Engineer: The target is Darcynin 1 from Fulvivirga marina: MTYSILVLYRATNYWLALSREERGRFFETEIAPIIQKCDERLSIRLFDSEAFHAKTSDFMLVECQNLQDYYYFMEYLRDTELFSKPYIELNDVIIGVENGFQRFEEEEFNKE

The starting nanobody, numbered sequentially along its chain, is: QVQLVESGGGVVQAGGSLRLSCAASGSLSDYNITAWYRQAPGNVRRLVAAIGSLGIYINYEDSVRGRFTISRDNAENTVSLQMNSLKPEDTAIYYCNVLLLRLLGSGSGKSWGQGTQVTVSS

Predicted starting complex, target first:
Amino acid sequence: MTYSILVLYRATNYWLALSREERGRFFETEIAPIIQKCDERLSIRLFDSEAFHAKTSDFMLVECQNLQDYYYFMEYLRDTELFSKPYIELNDVIIGVENGFQRFEEEEFNKE
Amino acid sequence: QVQLVESGGGVVQAGGSLRLSCAASGSLSDYNITAWYRQAPGNVRRLVAAIGSLGIYINYEDSVRGRFTISRDNAENTVSLQMNSLKPEDTAIYYCNVLLLRLLGSGSGKSWGQGTQVTVSS
């Protein structure tokens, strides 16, 4: 079963105050290890939403087969300055199952 | 969409060395991470080594640590994998990959090369 998770967030003034070099260094020291650890279990796509939503500058679409993989990914991120400084603020998290109702109907009717 | 081309694969005796190279059609510095993965027959593709665009992040799979070295050449816009003390279990198709993941000021994507075969004979 594939879970699709929308994570909506925005940059804080702490992030906006960083130089390009500081942002790159932060990524390579704190974020890159997490991404590599999770890469085989999660897919991540990023979207720019600043032009379309008043409070959300970006969102990510995370796809996984096991919600524990998503949970561990977020726990790893919480231990970084992404959340502790913070560099981002979460606005919402939405979890869905792709074609979940259609799959449920197929399973129930195929039992006959 | 960056195109990646691997080279340097081949057949080598156990204990030997090979140097893989990955050339990109666009600037590799635009990507956060460049990595080598490998896939042995019947297995999933697994990370071998990765290097960040600033060279701060460098990671190796445990089985290759101390034998393989990943490096960047910004002037030639390439990433290389020096493979020493090769073993038969290193036999696989080796793939170059780039990752862009900008959590803020969005940009995401992965690109893969076509792969280059490495065969280590005993």

Analyst: Every structure and outcome here is a computed prediction, with no laboratory measurement behind it.

Engineer: The first substitution is L104V. The binder's Leu104, in CDR3, rests against the target's Tyr9, Ala11, Trp15 and Ile88. Which is predicted to bind more tightly, the variant or the starting design?

Analyst: The L104V variant is predicted to, and it becomes the current lead. Valine keeps only target Ala11 and Trp15. Elsewhere, binder Leu54 gains target Arg25, while binder Ile33 leaves target Ala32 and binder Ser53 loses a hydrogen bond to target Glu28. These contacts don't explain the gain, though a compact side chain may let the loop settle more easily.

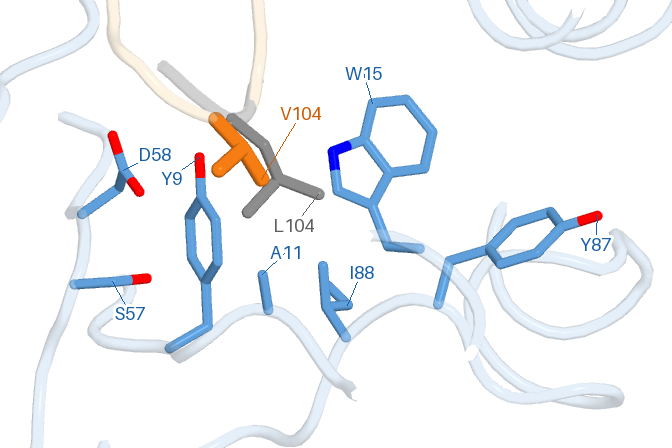
L104V beside target Tyr9, Ala11, Trp15 and Ile88, with the old side chain gray, the new one orange and the target's residues blue. The close-ups each come from a single predicted structure, whose polar contacts are dashed; some don't hold up in repeat predictions, and the text doesn't count them.

Engineer: In the binder, Gly52 of CDR2 only grazes target Glu28, and Gly107 of CDR3 grazes target Leu46. Is complex formation favored or disfavored by G52D+G107F?

Analyst: Strongly disfavored in the prediction, which finds no reliable binding arrangement. Aspartate could repel target Glu28, and phenylalanine may not fit where glycine sits. Either could be responsible.

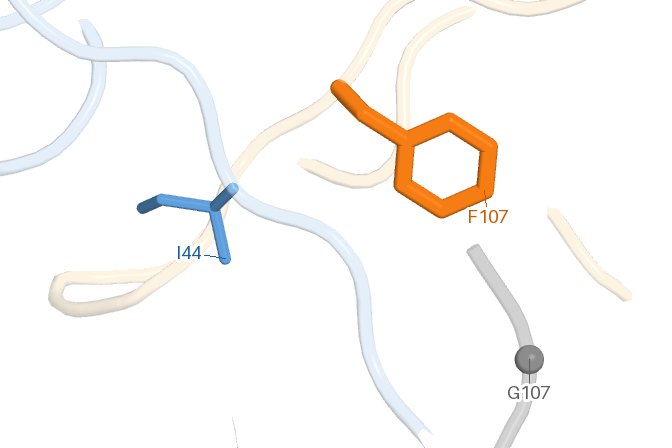
G107F near target Ile44, with the variant overlaid on the earlier design's pose.

Engineer: Binder Ile56, in CDR2, lies against target Arg25 and Glu28, with a backbone hydrogen bond to the latter. Binder Leu101, in CDR3, meets target Phe27, Ile35, Ile44 and Leu46. Would I56M+L101T be expected to raise or lower binding?

Analyst: It is predicted to lower it sharply, and the model cannot place this design with confidence. Threonine seems small and polar for such a hydrophobic patch, but the flexible methionine may also contribute.

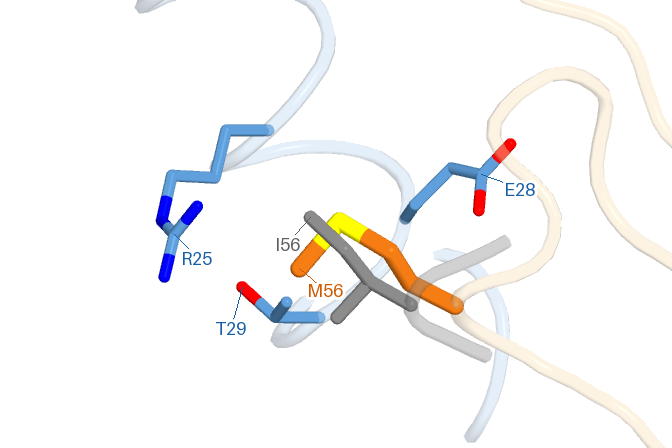
I56M beside target Arg25, Glu28 and Thr29.

Engineer: In the binder's CDR3, Arg102 hardly reaches target Leu46, and Val104 contacts target Ala11 and Trp15. Does R102L+V104F make this a better binder?

Analyst: No, a worse one is predicted. Leu102 stays peripheral, while Phe104 spreads across target Tyr9, Arg10, Ala11, Trp15, Asp58 and Ile88. Its neighbors lose ground: binder Leu101 leaves target Ile44, binder Leu103 leaves target Leu46, and binder Gly105 loses its backbone hydrogen bond to target Asp58. The ring may displace the loop, although removing the arginine could matter too.

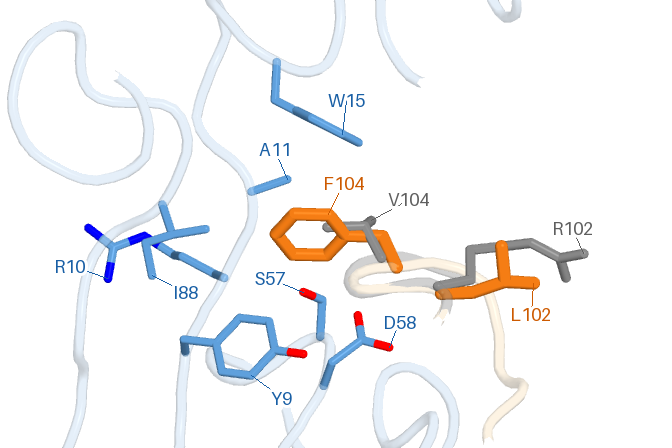
R102L+V104F, with target Tyr9, Arg10, Ala11, Trp15, Asp58 and Ile88.

Engineer: Binder Asn32, in CDR1, leans on target Phe27, and binder Ile56 still lies along target Arg25 and Glu28. I'm worried N32F+I56Q might wreck predicted binding. Should I be?

Analyst: Yes, binding is predicted to worsen greatly, and no trustworthy complex emerges. Phenylalanine could crowd target Phe27, or glutamine could cover the nonpolar stems of target Arg25 and Glu28 poorly. The effects can't be separated.

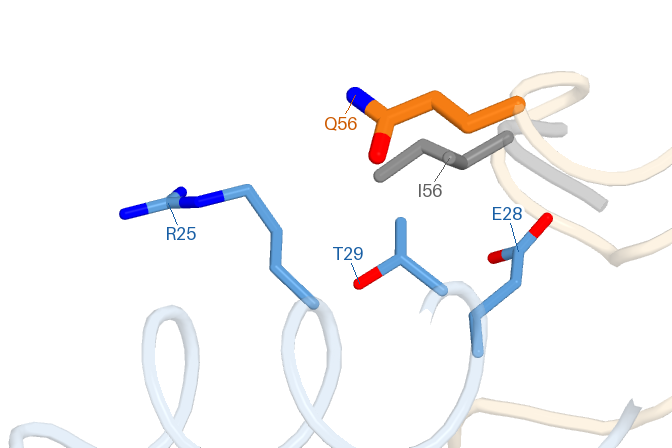
I56Q with target Arg25, Glu28 and Thr29.

Engineer: Binder Ile33, in CDR1, also touches target Phe27. Binder Leu103 contacts target Leu46 and Leu82, and its backbone hydrogen-bonds to target Tyr9. Which is expected to bind more tightly, I33D+L103F or the current lead?

Analyst: The lead, by a wide predicted margin. The variant's placement is too uncertain to read contacts from. Putting a charge against an aromatic face could be costly, as could forcing a ring into leucine's space.

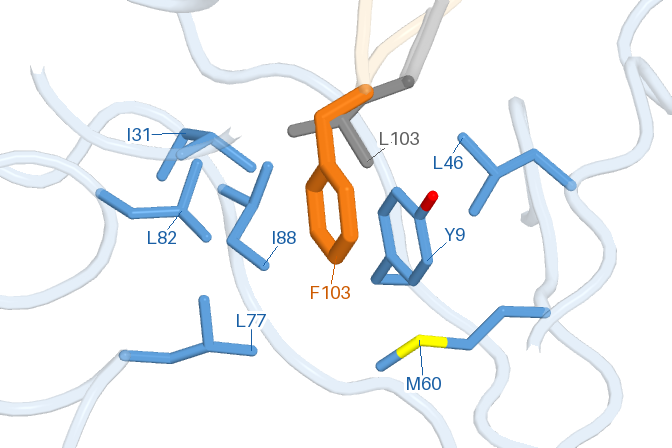
L103F among target Tyr9, Ile31, Leu46 and Leu82.

Engineer: Y57P+L103I replaces that same leucine along with binder Tyr57 in CDR2. The tyrosine covers target Glu28, Ala32, Pro33 and Gln36, hydrogen-bonding to Gln36 and, through its backbone, to Glu28. Does the pair favor complex formation?

Analyst: It heavily disfavors it in the model, leaving no dependable pose. Proline removes both the ring and the backbone NH, so it is the likelier culprit on chemical grounds, but this design doesn't isolate it.

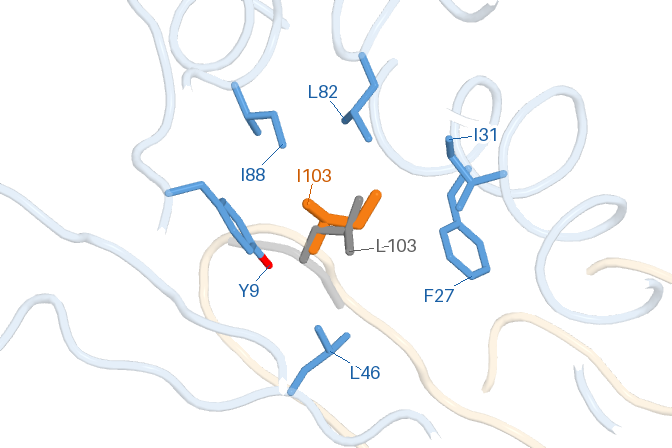
L103I with target Tyr9, Phe27, Ile31, Leu46 and Leu82.

Engineer: Binder Leu54, in CDR2, sits on target Gly24, Arg25 and Glu28, with a backbone hydrogen bond to Glu28. Binder Arg102 just brushes target Leu46. Is L54H+R102K predicted to raise or lower binding?

Analyst: It is expected to lower it. His54 adds hydrogen bonds to target Glu21 and Glu28 but gives up Arg25, and Lys102 remains marginal. Binder Ser106 gains hydrogen bonds to target Asp48 and binder Ile33 regains target Ala32, while binder Ser108 leaves target Arg45. Exposed hydrogen bonds compete with water and may not repay lost packing, though neither substitution can be singled out.

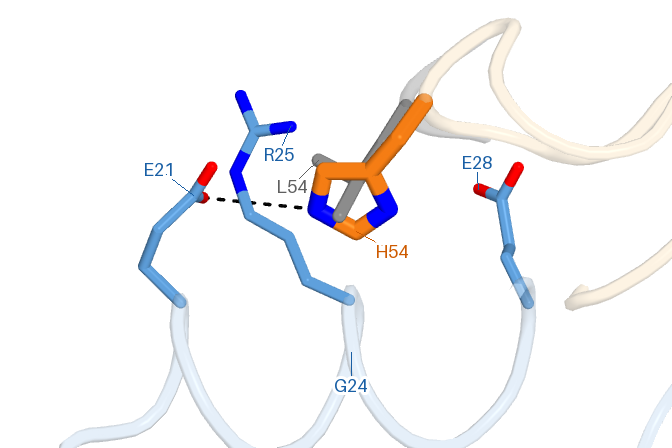
L54H beside target Glu21, Gly24, Arg25 and Glu28.

Engineer: Binder Tyr57 lies on the target helix, hydrogen-bonded to Gln36. Binder Ser106, in CDR3, touches target Leu46, Phe47 and Asp48, and hydrogen-bonds to the Asp48 backbone and to target Asp58. Does Y57F+S106G make a better binder?

Analyst: Yes, a far better one by prediction, and it becomes the current lead. Phe57 loses the hydrogen bond to target Gln36 but keeps the packing and its backbone bond. Gly106 retains only the backbone bond to target Asp58. Binder Gly107 now pairs backbone to backbone with target Leu46, and binder Leu103 reaches target Ile31. Glycine may let the loop lie closer to the target's strand, but the credit belongs to the pair.

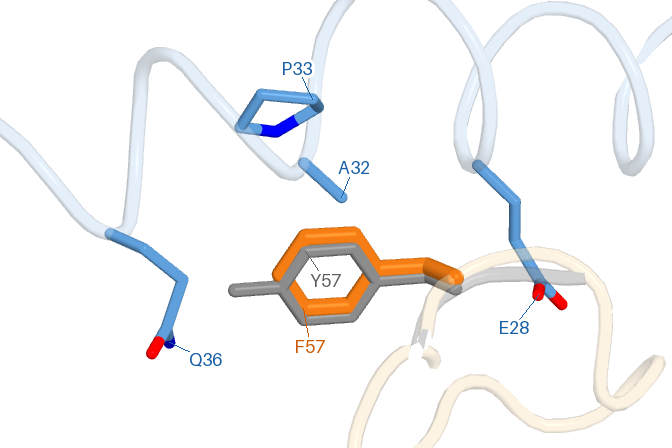
Y57F against target Glu28, Ala32, Pro33 and Gln36.

Engineer: Binder Leu103 now nestles among target Ile31, Leu46 and Leu82, its backbone bonded to target Tyr9. Should I worry about L103I alone?

Analyst: No, predicted binding is about the same, and the lead stays. Isoleucine keeps the backbone bond and target Ile31, trading Leu46 and Leu82 for packing against Tyr9. The pocket seems to accept either shape, which further implicates proline in Y57P+L103I.

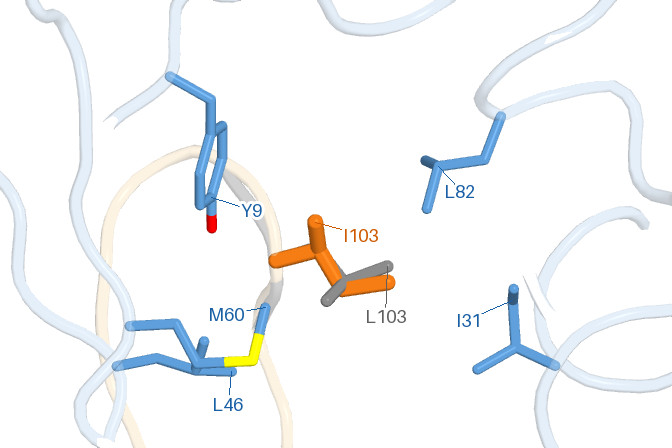
L103I with target Tyr9, Ile31, Leu46 and Leu82.

Engineer: N59Y+L103I changes that pocket leucine together with binder Asn59, a CDR2 residue that scarcely meets target Gln36. Which is predicted to bind more tightly, this design or the current lead?

Analyst: Neither; they look equivalent in the prediction, so the lead is kept. Tyr59 packs against and hydrogen-bonds to target Gln36, Ile103 touches target Tyr9, Ile31 and Leu82, and the binder's framework Tyr37 hydrogen-bonds to target Asp39. The added polar contacts may be too exposed to help.

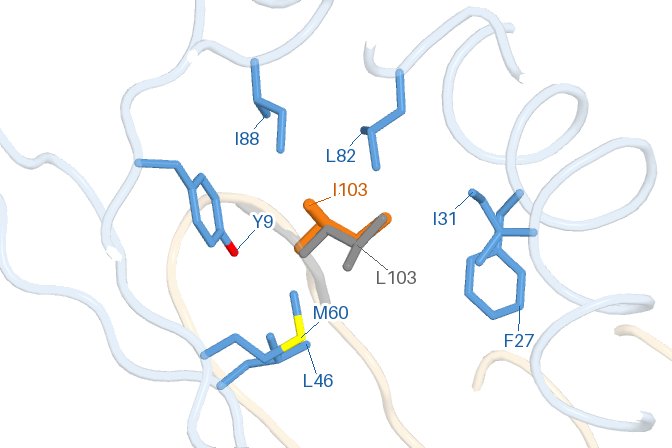
L103I among target Tyr9, Phe27, Ile31, Leu46 and Leu82.

Engineer: L101F+L103I pairs the same pocket substitution with one at binder Leu101, which contacts target Phe27, Ile35, Ile44 and Leu46. Is complex formation favored or disfavored?

Analyst: Favored, the model says, and this design becomes the current lead. Phe101 meets the same partners, while Ile103 contacts target Tyr9, Ile31 and Leu82. Since L103I alone changes little, phenylalanine probably supplies the gain, perhaps by filling the hydrophobic patch between helix and strand more fully.

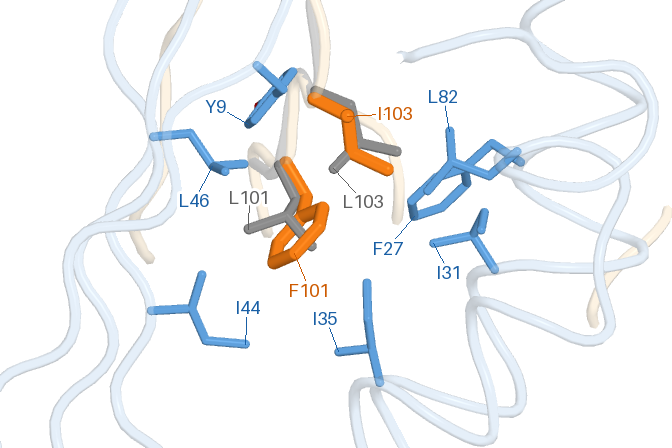
L101F+L103I against target Tyr9, Phe27, Ile31, Ile35, Ile44, Leu46 and Leu82.

Engineer: Binder Phe57 covers target Glu28, Ala32, Pro33 and Gln36, and binder Arg102 still only skims target Leu46. Would F57Y+R102P be predicted to raise or lower binding?

Analyst: It is expected to lower it greatly. Tyr57 restores the hydrogen bond to target Gln36 and Pro102 makes little contact, but binder Gly107 loses its backbone pairing with target Leu46. Proline may distort CDR3, though the returning hydroxyl could share the blame.

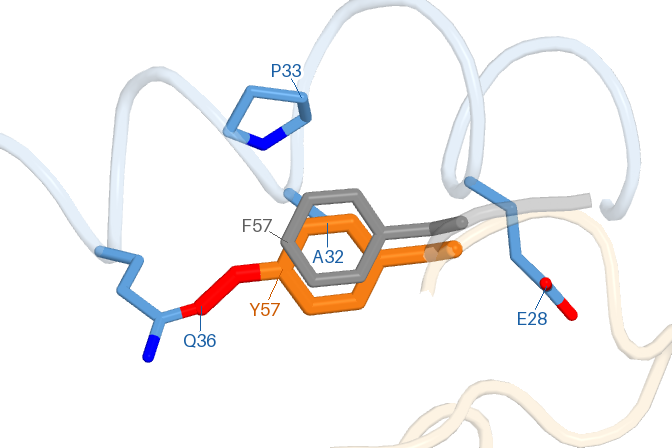
F57Y beside target Glu28, Ala32, Pro33 and Gln36.

Engineer: Binder Ile56 rests on target Arg25 and Glu28, its backbone bonded to the glutamate. Does I56L make a better binder?

Analyst: No, it is predicted to be about the same, and isn't carried forward. Leucine keeps those contacts, and binder Ser53 and Gly55 add hydrogen bonds to target Glu28 without evident benefit. Either branched hydrophobic side chain seems to serve.

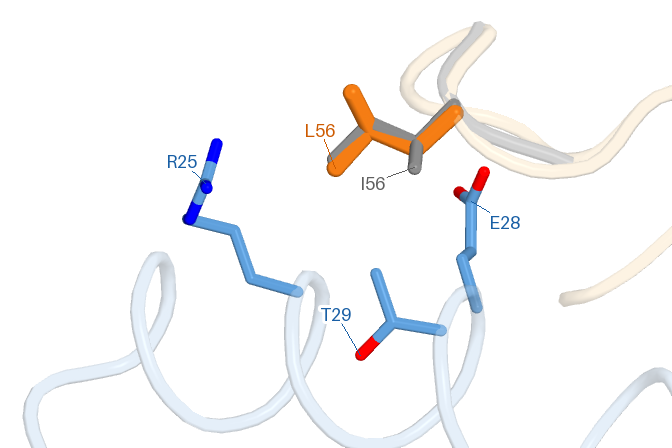
I56L with target Arg25, Glu28 and Thr29.

Engineer: Binder Phe57 lies on the target helix, and binder Phe101 spans target Phe27, Ile35, Ile44 and Leu46. Should I worry that F57Y+F101Q will wreck predicted binding?

Analyst: Yes, binding is predicted to worsen, though not drastically. Tyr57 again hydrogen-bonds to target Gln36, while Gln101 keeps only target Phe27 and Leu46. A polar amide probably suits that patch poorly, but the tyrosine's share is unresolved.

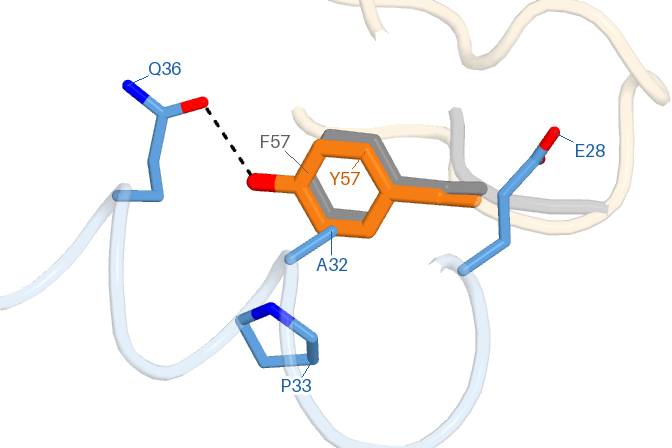
F57Y with target Glu28, Ala32, Pro33 and Gln36.

Engineer: I56L+F57S changes the binder's neighbors that together cover target Arg25, Glu28, Ala32, Pro33 and Gln36. Which is expected to bind more tightly, the variant or the current lead?

Analyst: The lead, by far, in the prediction. Ser57 adds a hydrogen bond to the backbone of target Glu28 but abandons Ala32, Pro33 and Gln36. Leu56 no longer packs against target Glu28, and binder Leu54 leaves target Arg25. Because I56L alone is neutral, losing the ring is the likely cause.

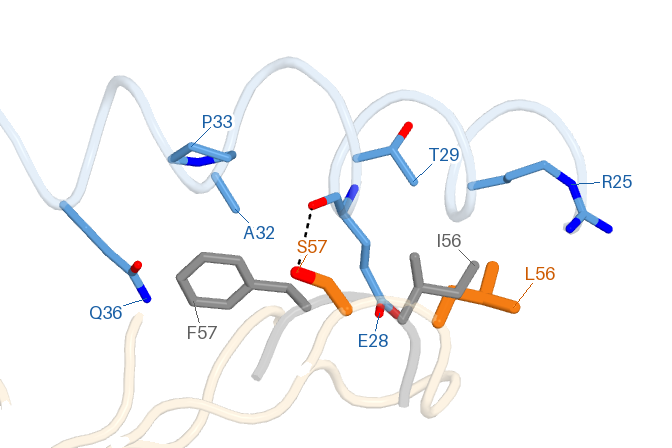
I56L+F57S beside target Arg25, Glu28, Ala32, Pro33 and Gln36.

Engineer: Which design is best overall?

Analyst: The one carrying Y57F+L101F+L103I+L104V+S106G, which has a confidently modelled interface and is predicted to bind far better than the start. Its sequence is: QVQLVESGGGVVQAGGSLRLSCAASGSLSDYNITAWYRQAPGNVRRLVAAIGSLGIFINYEDSVRGRFTISRDNAENTVSLQMNSLKPEDTAIYYCNVLLFRIVGGGSGKSWGQGTQVTVSS

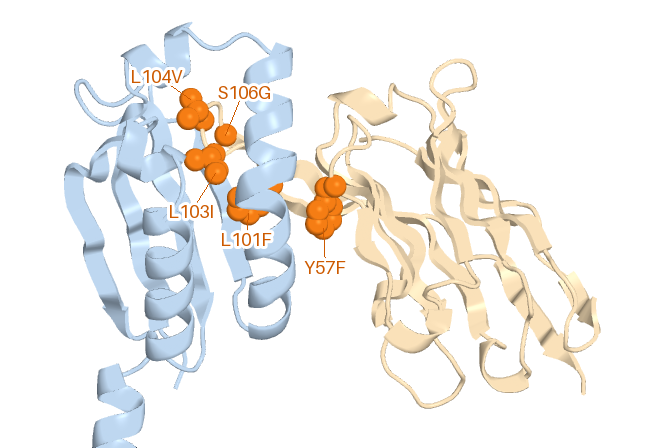
The whole final complex, with the target pale blue, the binder pale orange and side chains that differ from the start as orange spheres.

Engineer: What does this target want from a binder?

Analyst: The predictions favor hydrophobic packing held in place by backbone hydrogen bonds. In the binder's CDR3, that means phenylalanine at 101 against target Phe27, Ile35, Ile44 and Leu46, leucine or isoleucine at 103, and a compact valine at 104 beside target Ala11 and Trp15. Glycines at 105 to 107 seem to suit the approach to target Asp58 and Leu46, and binder Lys110 keeps a salt bridge to target Asp39.

In CDR2, the binder's backbone grips target Glu28, with leucine at 54, isoleucine or leucine at 56, and an aromatic ring at 57, phenylalanine in the best design. CDR1 rests on target Phe27.

The predictions argue against removing the ring at 57. More tentatively, since these substitutions come in pairs, they discourage polar residues at 54, 56 or 101, aspartate at 33 or 52, proline at 57 or 102, and large rings at 32, 103, 104 or 107. Extra hydrogen bonds alone are a poor guide to predicted binding on this surface.